The target is a RidA family protein from Ornithinimicrobium sp. HY1793: MQRTAVNPVTWSLEMGFNQGEVVSGQTRTLYISGQTAMTSDGEPAHTGDLAGQLRLAVDNLETVLHEAGMTLAHLIRLNVYTTDVDALFPHYGVLAARLGAAGVAPTTTMLGVKRLAVPGQLVELDGTAVA

The starting design is a 93-residue minibinder: SLLSEERAEEIFREAREEAERFLAPRGPDEEAFRTGVIGFTALYMIRGLKELLEEDPDLDAENAAESLEKAYRRGFPDASEELAEAIRNVARQ

Computed backbone of the complex, before any changes:
């Protein structure tokens, strides 16, 4: 499998994401549903705690990757949905550092949304991984 | 070859200054600014380490990651273990 970053501009690298990425020769593709701060029992956690919610959402994302025999290193696409972009932005460096340490800068979109599906959830992540 | 403590501290200072410059135009409150600086400093140190390893194939990756992690912890003693480990993990891949 080959992954080639496409960066006609480089400003996104300050936030740890590529402008684009060409992937070829992959044999497996994992589509990951939205991950939020839910426990393994399906209970919301970290109510009112955006940093805690982001951390658990990333942990849940990694759990899905692990169950598929993958890691953050296989992530090529990340979507971040939040109810408050300004509040999330200072915490985003934590996620970006974890991705960077795994050797990836997935293509990323971050959007503010009016609400997430489960009351009290402040951030949701989905993505695509390849191997 | 080994990454000196002095160079690791310089990389930390440069990364922190870059994070401060990146966040300043956004105008976050003091707590949000500090939180952001801590996280983005780690990101920029990781990028810097990867660049060093590409430029100098004789550089000891584990030593360099450990030296940068130590500099990061000295500059941000209250940063999460996760962020400090992210720096160290560059050498473990």
């Amino acid at each position: 499998m080959q992954r080639t970053a496409v960066n006609p501009v480089t400003w996104s690298l300050e936030m740890g994401f590529n402008q684009g990425e060409v992937v070829s020769g992959q044999t497996r593709t994992l589509y990951i549903s939205g991950q939020t701060a839910m426990t393994s029992d399906g209970e919301p956690a970290h109510t009112g705690d955006l940093a805690g919610q982001l951390r658990l959402a990333v942990d849940n994302l990694e759990t899905v990757l692990h169950e598929a025999g993958m890691t953050l290193a296989h992530l090529i696409r990340l979507n971040v949905y939040t109810t408050d972009v300004d509040a999330l932005f200072p915490h985003y460096g934590v996620l970006a550092a974890r991705l960077g340490a795994a050797g990836v800068a997935p293509t990323t979109t971050m959007l503010g949304v009016k609400r997430l599906a489960v009351p009290g959830q402040l951030v949701e992540l989905d993505g695509t991984a390849v191997a | 070859s080994l990454l000196s403590e002095e160079r690791a501290e310089e990389i930390f200072r440069e990364a922190r200054e870059e994070a401060e410059r990146f966040l300043a135009p956004r105008g976050p409150d003091e707590e949000a600014f500090r939180t952001g600086v801590i996280g983005f400093t780690a990101l920029y140190m990781i990028r810097g380490l990867k660049e060093l390893l590409e430029e100098d194939p004789d550089l000891d990756a584990e030593n360099a990651a450990e030296s940068l992690e130590k500099a990061y912890r000295r500059g941000f003693p209250d940063a999460s273990e996760e962020l400090a480990e992210a720096i160290r993990n560059v050498a473990r891949q």

The site is mostly helical and centres on target residues E14 to G16 and F89 to A101, a largely nonpolar surface with charges at E14 and R98. All structures and outcomes here come from computer modelling and have not been checked by experiment. Each variant is a mutation of the binder, compared with the parent, meaning the best design so far.

What does E82A do, given that E82 in the binder's fourth helix forms a salt bridge with target R98?

Result: The variant comes out behind in the prediction and is dropped. It cannot be placed on the target with confidence, so the lost charge pairing is only a plausible cause.

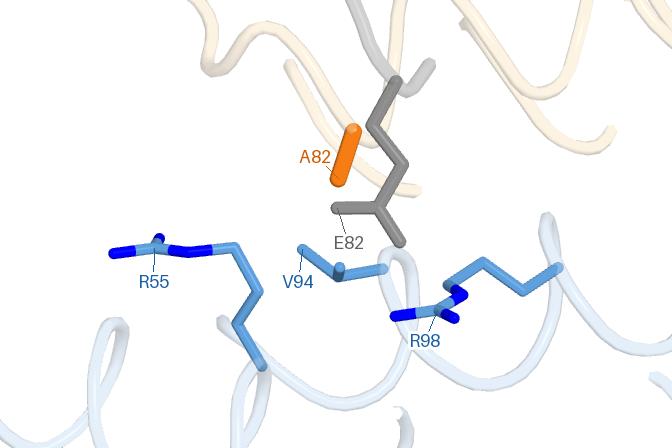
E82A, with the old side chain in gray, the new one in orange, and target R55, V94 and R98 in blue. Dashes in these pictures mark polar contacts in a single prediction; some don't hold up in repeat predictions, and the text doesn't count them.

How does G27L fare, at a loop glycine that makes no lasting contact with the target?

Result: It is a better predicted binder and becomes the parent. L27 lies against target F89 and P90, probably helping by covering their nonpolar rings. Elsewhere, binder F40 reaches target Y92 and binder Y44 adds a hydrogen bond to target E14, while binder F22 and L23 leave F89 and binder T35 leaves target H91.

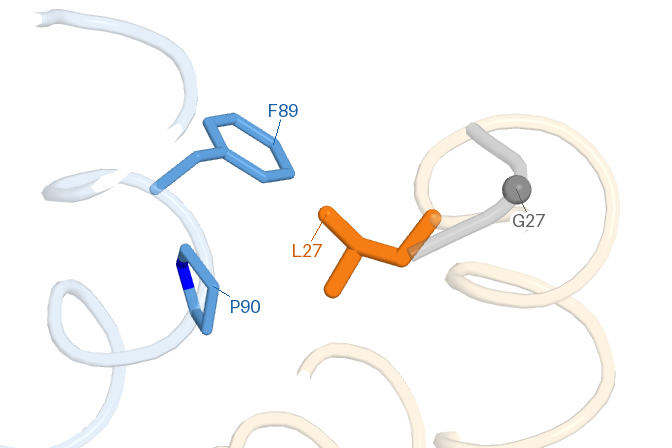
G27L beside target F89 and P90.

Binder A32, in the second helix, rests on target P90. What follows from A32H?

Result: The mutation is expected to hurt and is not kept. Histidine still meets P90, but binder R26 loses touch with target F89, suggesting that the larger ring disturbs nearby packing.

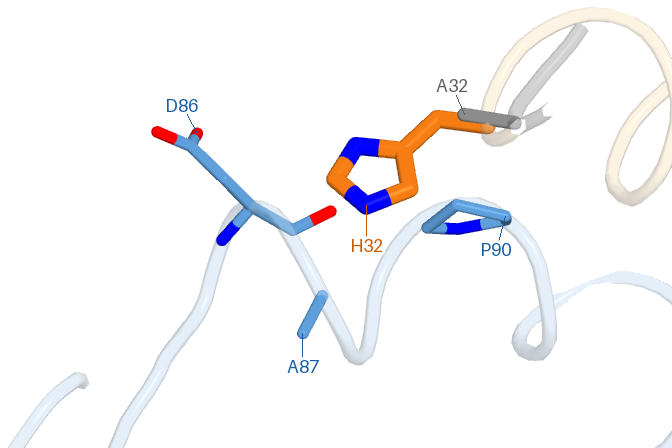
A32H with target D86, A87 and P90.

Binder T35 also leans on target P90. What is the effect of T35S?

Result: This is a poorer predicted binder, so the parent stays. Serine only grazes target P90 and H91. Losing threonine's methyl group probably costs more than is gained from a new hydrogen bond between binder K50 and the backbone of target G100.

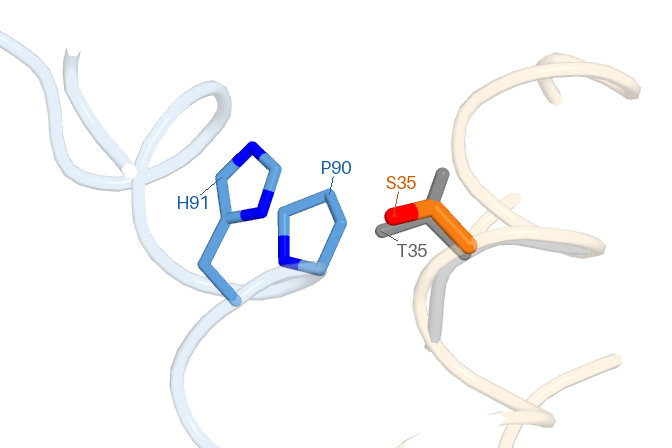
T35S near target P90 and H91.

What about L43F, where the second-helix leucine touches target M15, A96 and A97?

Result: The variant comes out ahead in the prediction, and L43F joins G27L in the parent. Phenylalanine keeps those contacts and adds target G16. Its broad ring likely suits the shallow surface left by glycine and alanines.

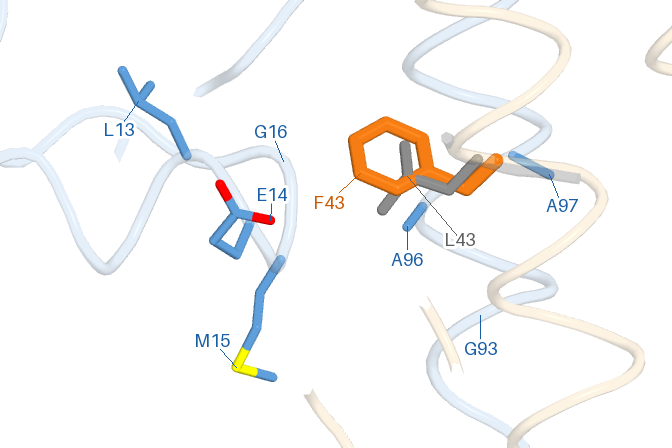
L43F among target residues including M15, G16, A96 and A97.

Returning to binder T35 and its contact with target P90, what does T35I do?

Result: The prediction is about level, and threonine stays. Isoleucine also sits against P90. Taken with T35S, this suggests that a branched side chain with nonpolar bulk matters more here than the hydroxyl.

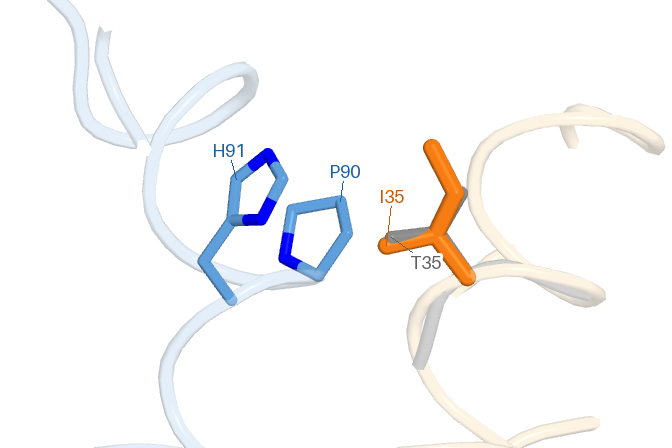
T35I with target P90 and H91.

Farther along the second helix, binder K50 lies against target A101. How does K50I compare?

Result: Predicted binding hardly changes, and the mutation is set aside. Isoleucine merely brushes target G100, while binder R47 gains a hydrogen bond to the backbone of target L13. Either lysine's contact is worth little or the changes offset each other.

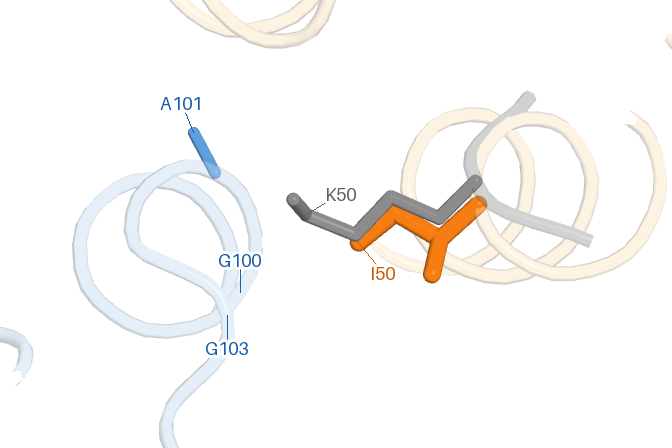
K50I near target G100, A101 and G103.

Binder F22, in the first helix, covers target E14 and M15. What happens with F22P?

Result: The variant falls far behind in the prediction and is discarded. Proline has no stable contact with the target, and binder E82 loses its packing and salt bridge with target R98. New contacts from binder T35 to target H91 and binder R47 to target L13 do not compensate. Besides removing the aromatic ring, proline probably distorts the helix, since it lacks a backbone amide hydrogen.

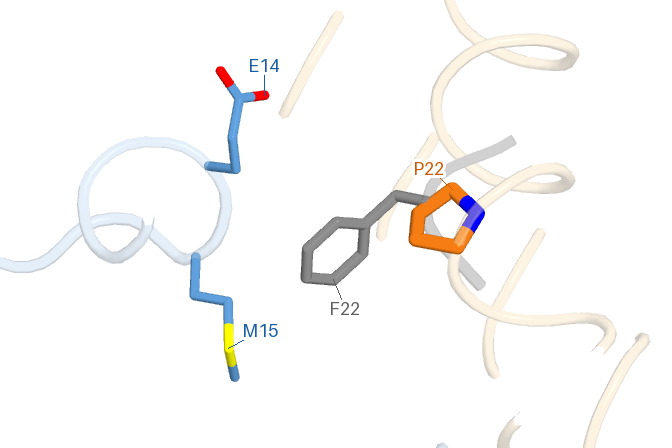
F22P beside target E14 and M15.

Binder Y44 presses against target E14 and hydrogen-bonds to both its backbone and its side chain. What does Y44H change?

Result: It makes a poorer predicted binder, so tyrosine remains. Histidine still touches E14 but forms neither hydrogen bond, probably because it is too short. Binder F43 picks up contact with E14, and binder E82 packs less closely against target R98.

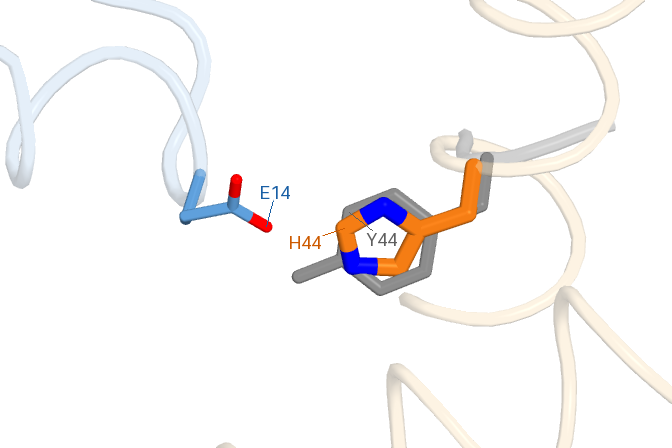
Y44H next to target E14.

How does A32S fare, at the binder alanine that sits on target P90?

Result: It is expected to make little difference and is not adopted. Serine preserves the P90 contact. Alongside A32H, this points to small size as the main requirement.

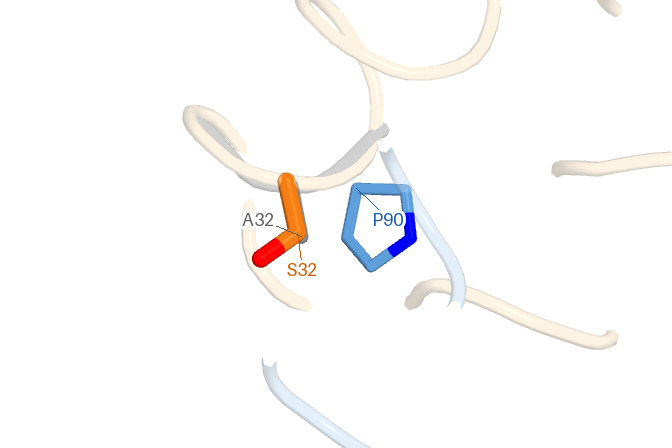
A32S with target P90.

Binder G36, in the second helix, only skims target P90. What comes of G36L?

Result: The mutation is expected to hurt badly, and glycine is retained. No reliable bound arrangement emerges. A likely explanation is that the helix passes too close to the target here to leave room for leucine.

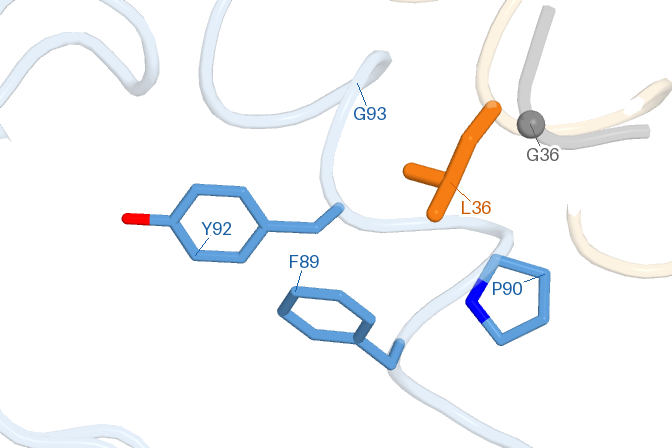
G36L with target F89, P90, Y92 and G93.

What about K50R, at the binder lysine that contacts target A101?

Result: This variant is a better predicted binder and takes over as the parent. Arginine hydrogen-bonds to the backbone of A101 and lies against target G103, while binder R47 bonds to the backbone of target L13. That R47 bond also appears with K50I, without a net gain, so the reach and hydrogen bonding of R50 are the likelier cause.

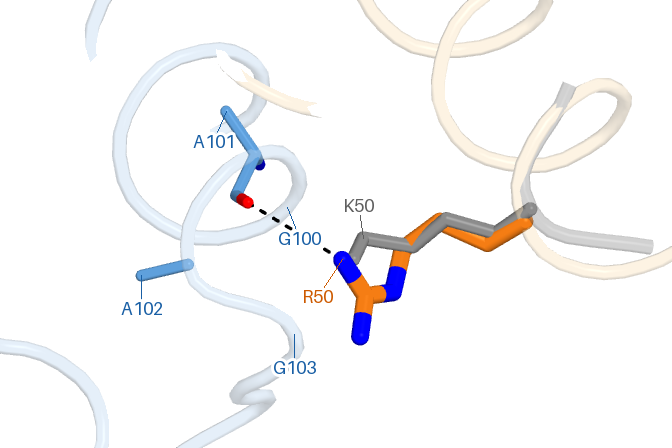
K50R alongside target G100, A101, A102 and G103.

Binder V90 meets target A101 from the fourth helix. What is the effect of V90I?

Result: It comes out behind in the prediction, and valine stays. Although larger, isoleucine makes only faint contact with A101. The extra carbon may fit poorly, but the contacts do not show why.

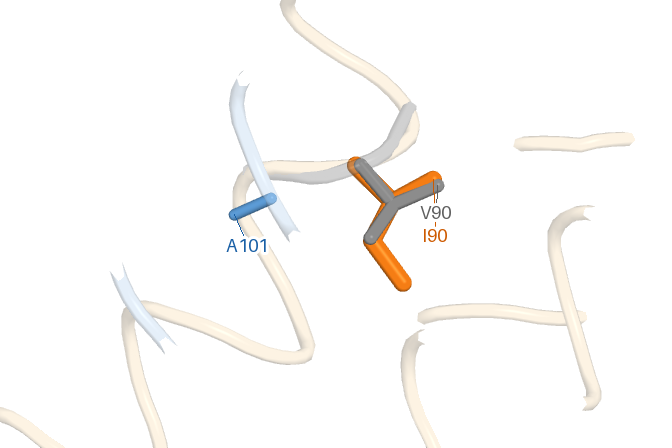
V90I near target A101.

In the same helix, binder L83 rests against target V94. How does L83W do?

Result: The variant is a poorer predicted binder and is dropped. Tryptophan spreads over target G93, V94 and A97, and binder F43 reaches target G100. However, binder E82 loses its salt bridge and packing with target R98, and binder A86 leaves A97. The bulky ring seems to win its contacts at the expense of more useful ones.

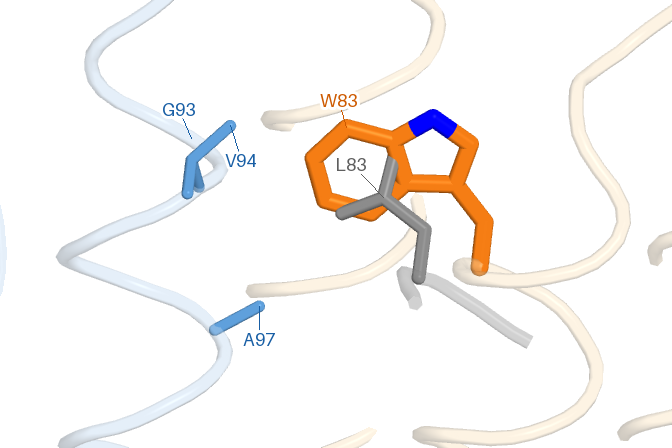
L83W with target G93, V94 and A97.

And L83V, at that same leucine on target V94?

Result: The prediction is essentially unchanged, so leucine remains. Valine keeps the V94 contact, and binder A86 gains one with target R98. A modest aliphatic side chain appears to be enough.

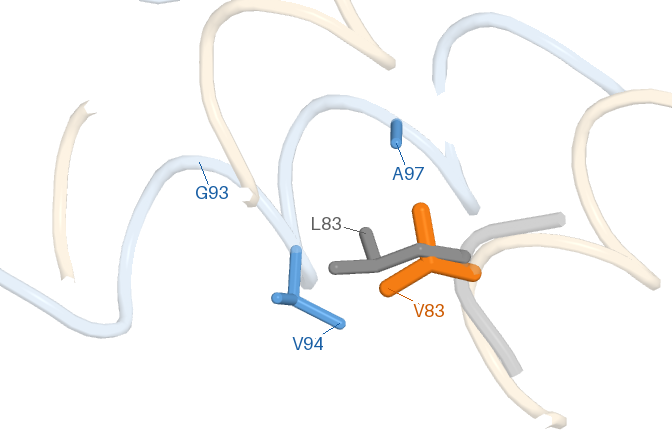
L83V with target G93, V94 and A97.

Binder I46, in the second helix, spans target A97, G100 and A101. What does I46V do?

Result: It roughly ties with the parent in the prediction and is not carried forward. Valine touches G100 and A101 but no longer A97, a loss that may matter little because binder F43 and A86 also cover that alanine.

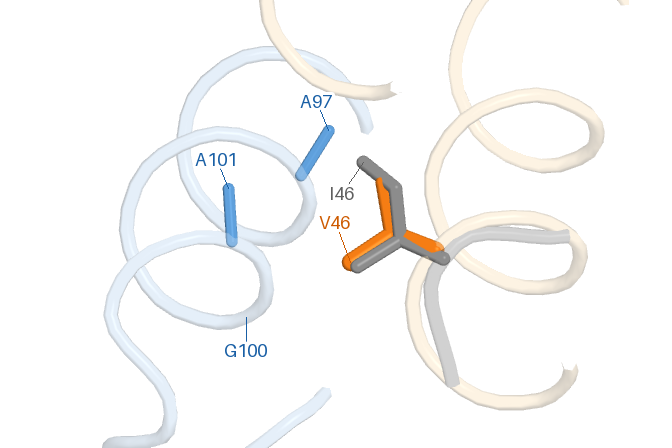
I46V beside target A97, G100 and A101.

The best design overall is G27L/L43F/K50R, a far better predicted binder than the start, with a confidently modelled interface: SLLSEERAEEIFREAREEAERFLAPRLPDEEAFRTGVIGFTAFYMIRGLRELLEEDPDLDAENAAESLEKAYRRGFPDASEELAEAIRNVARQ

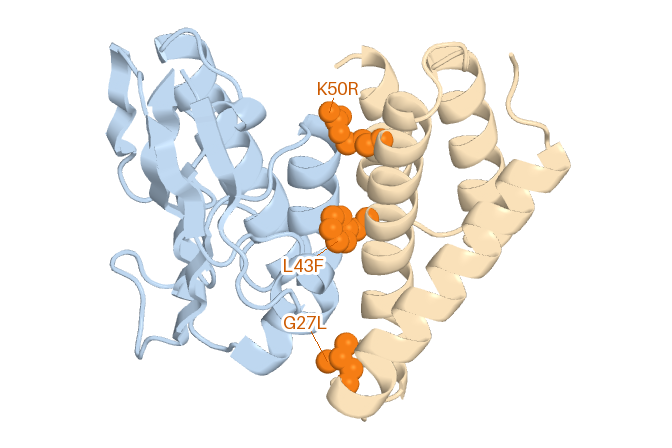
The final complex, with the target in pale blue, the binder in pale orange, and the G27L/L43F/K50R side chains as orange spheres.

What, then, does this target want from a binder? The predictions favor nonpolar cover from binder L27 over target F89 and P90, and from binder F43 over target M15, G16, A96 and A97, with binder F22 and F40 also gathered around M15. They favor polar side chains with enough reach: binder Y44 for target E14, binder E82 for target R98, and binder R50 for the backbone of target A101.

Elsewhere on the binder, the predictions prefer a matched size: a small residue at 32, threonine or isoleucine at 35, glycine at 36, isoleucine or valine at 46, leucine or valine at 83, and valine at 90. They argue against proline at 22, added bulk at 32, 36, 83 or 90, trimming 35 to serine, and giving up the polar contacts at 44 and 82.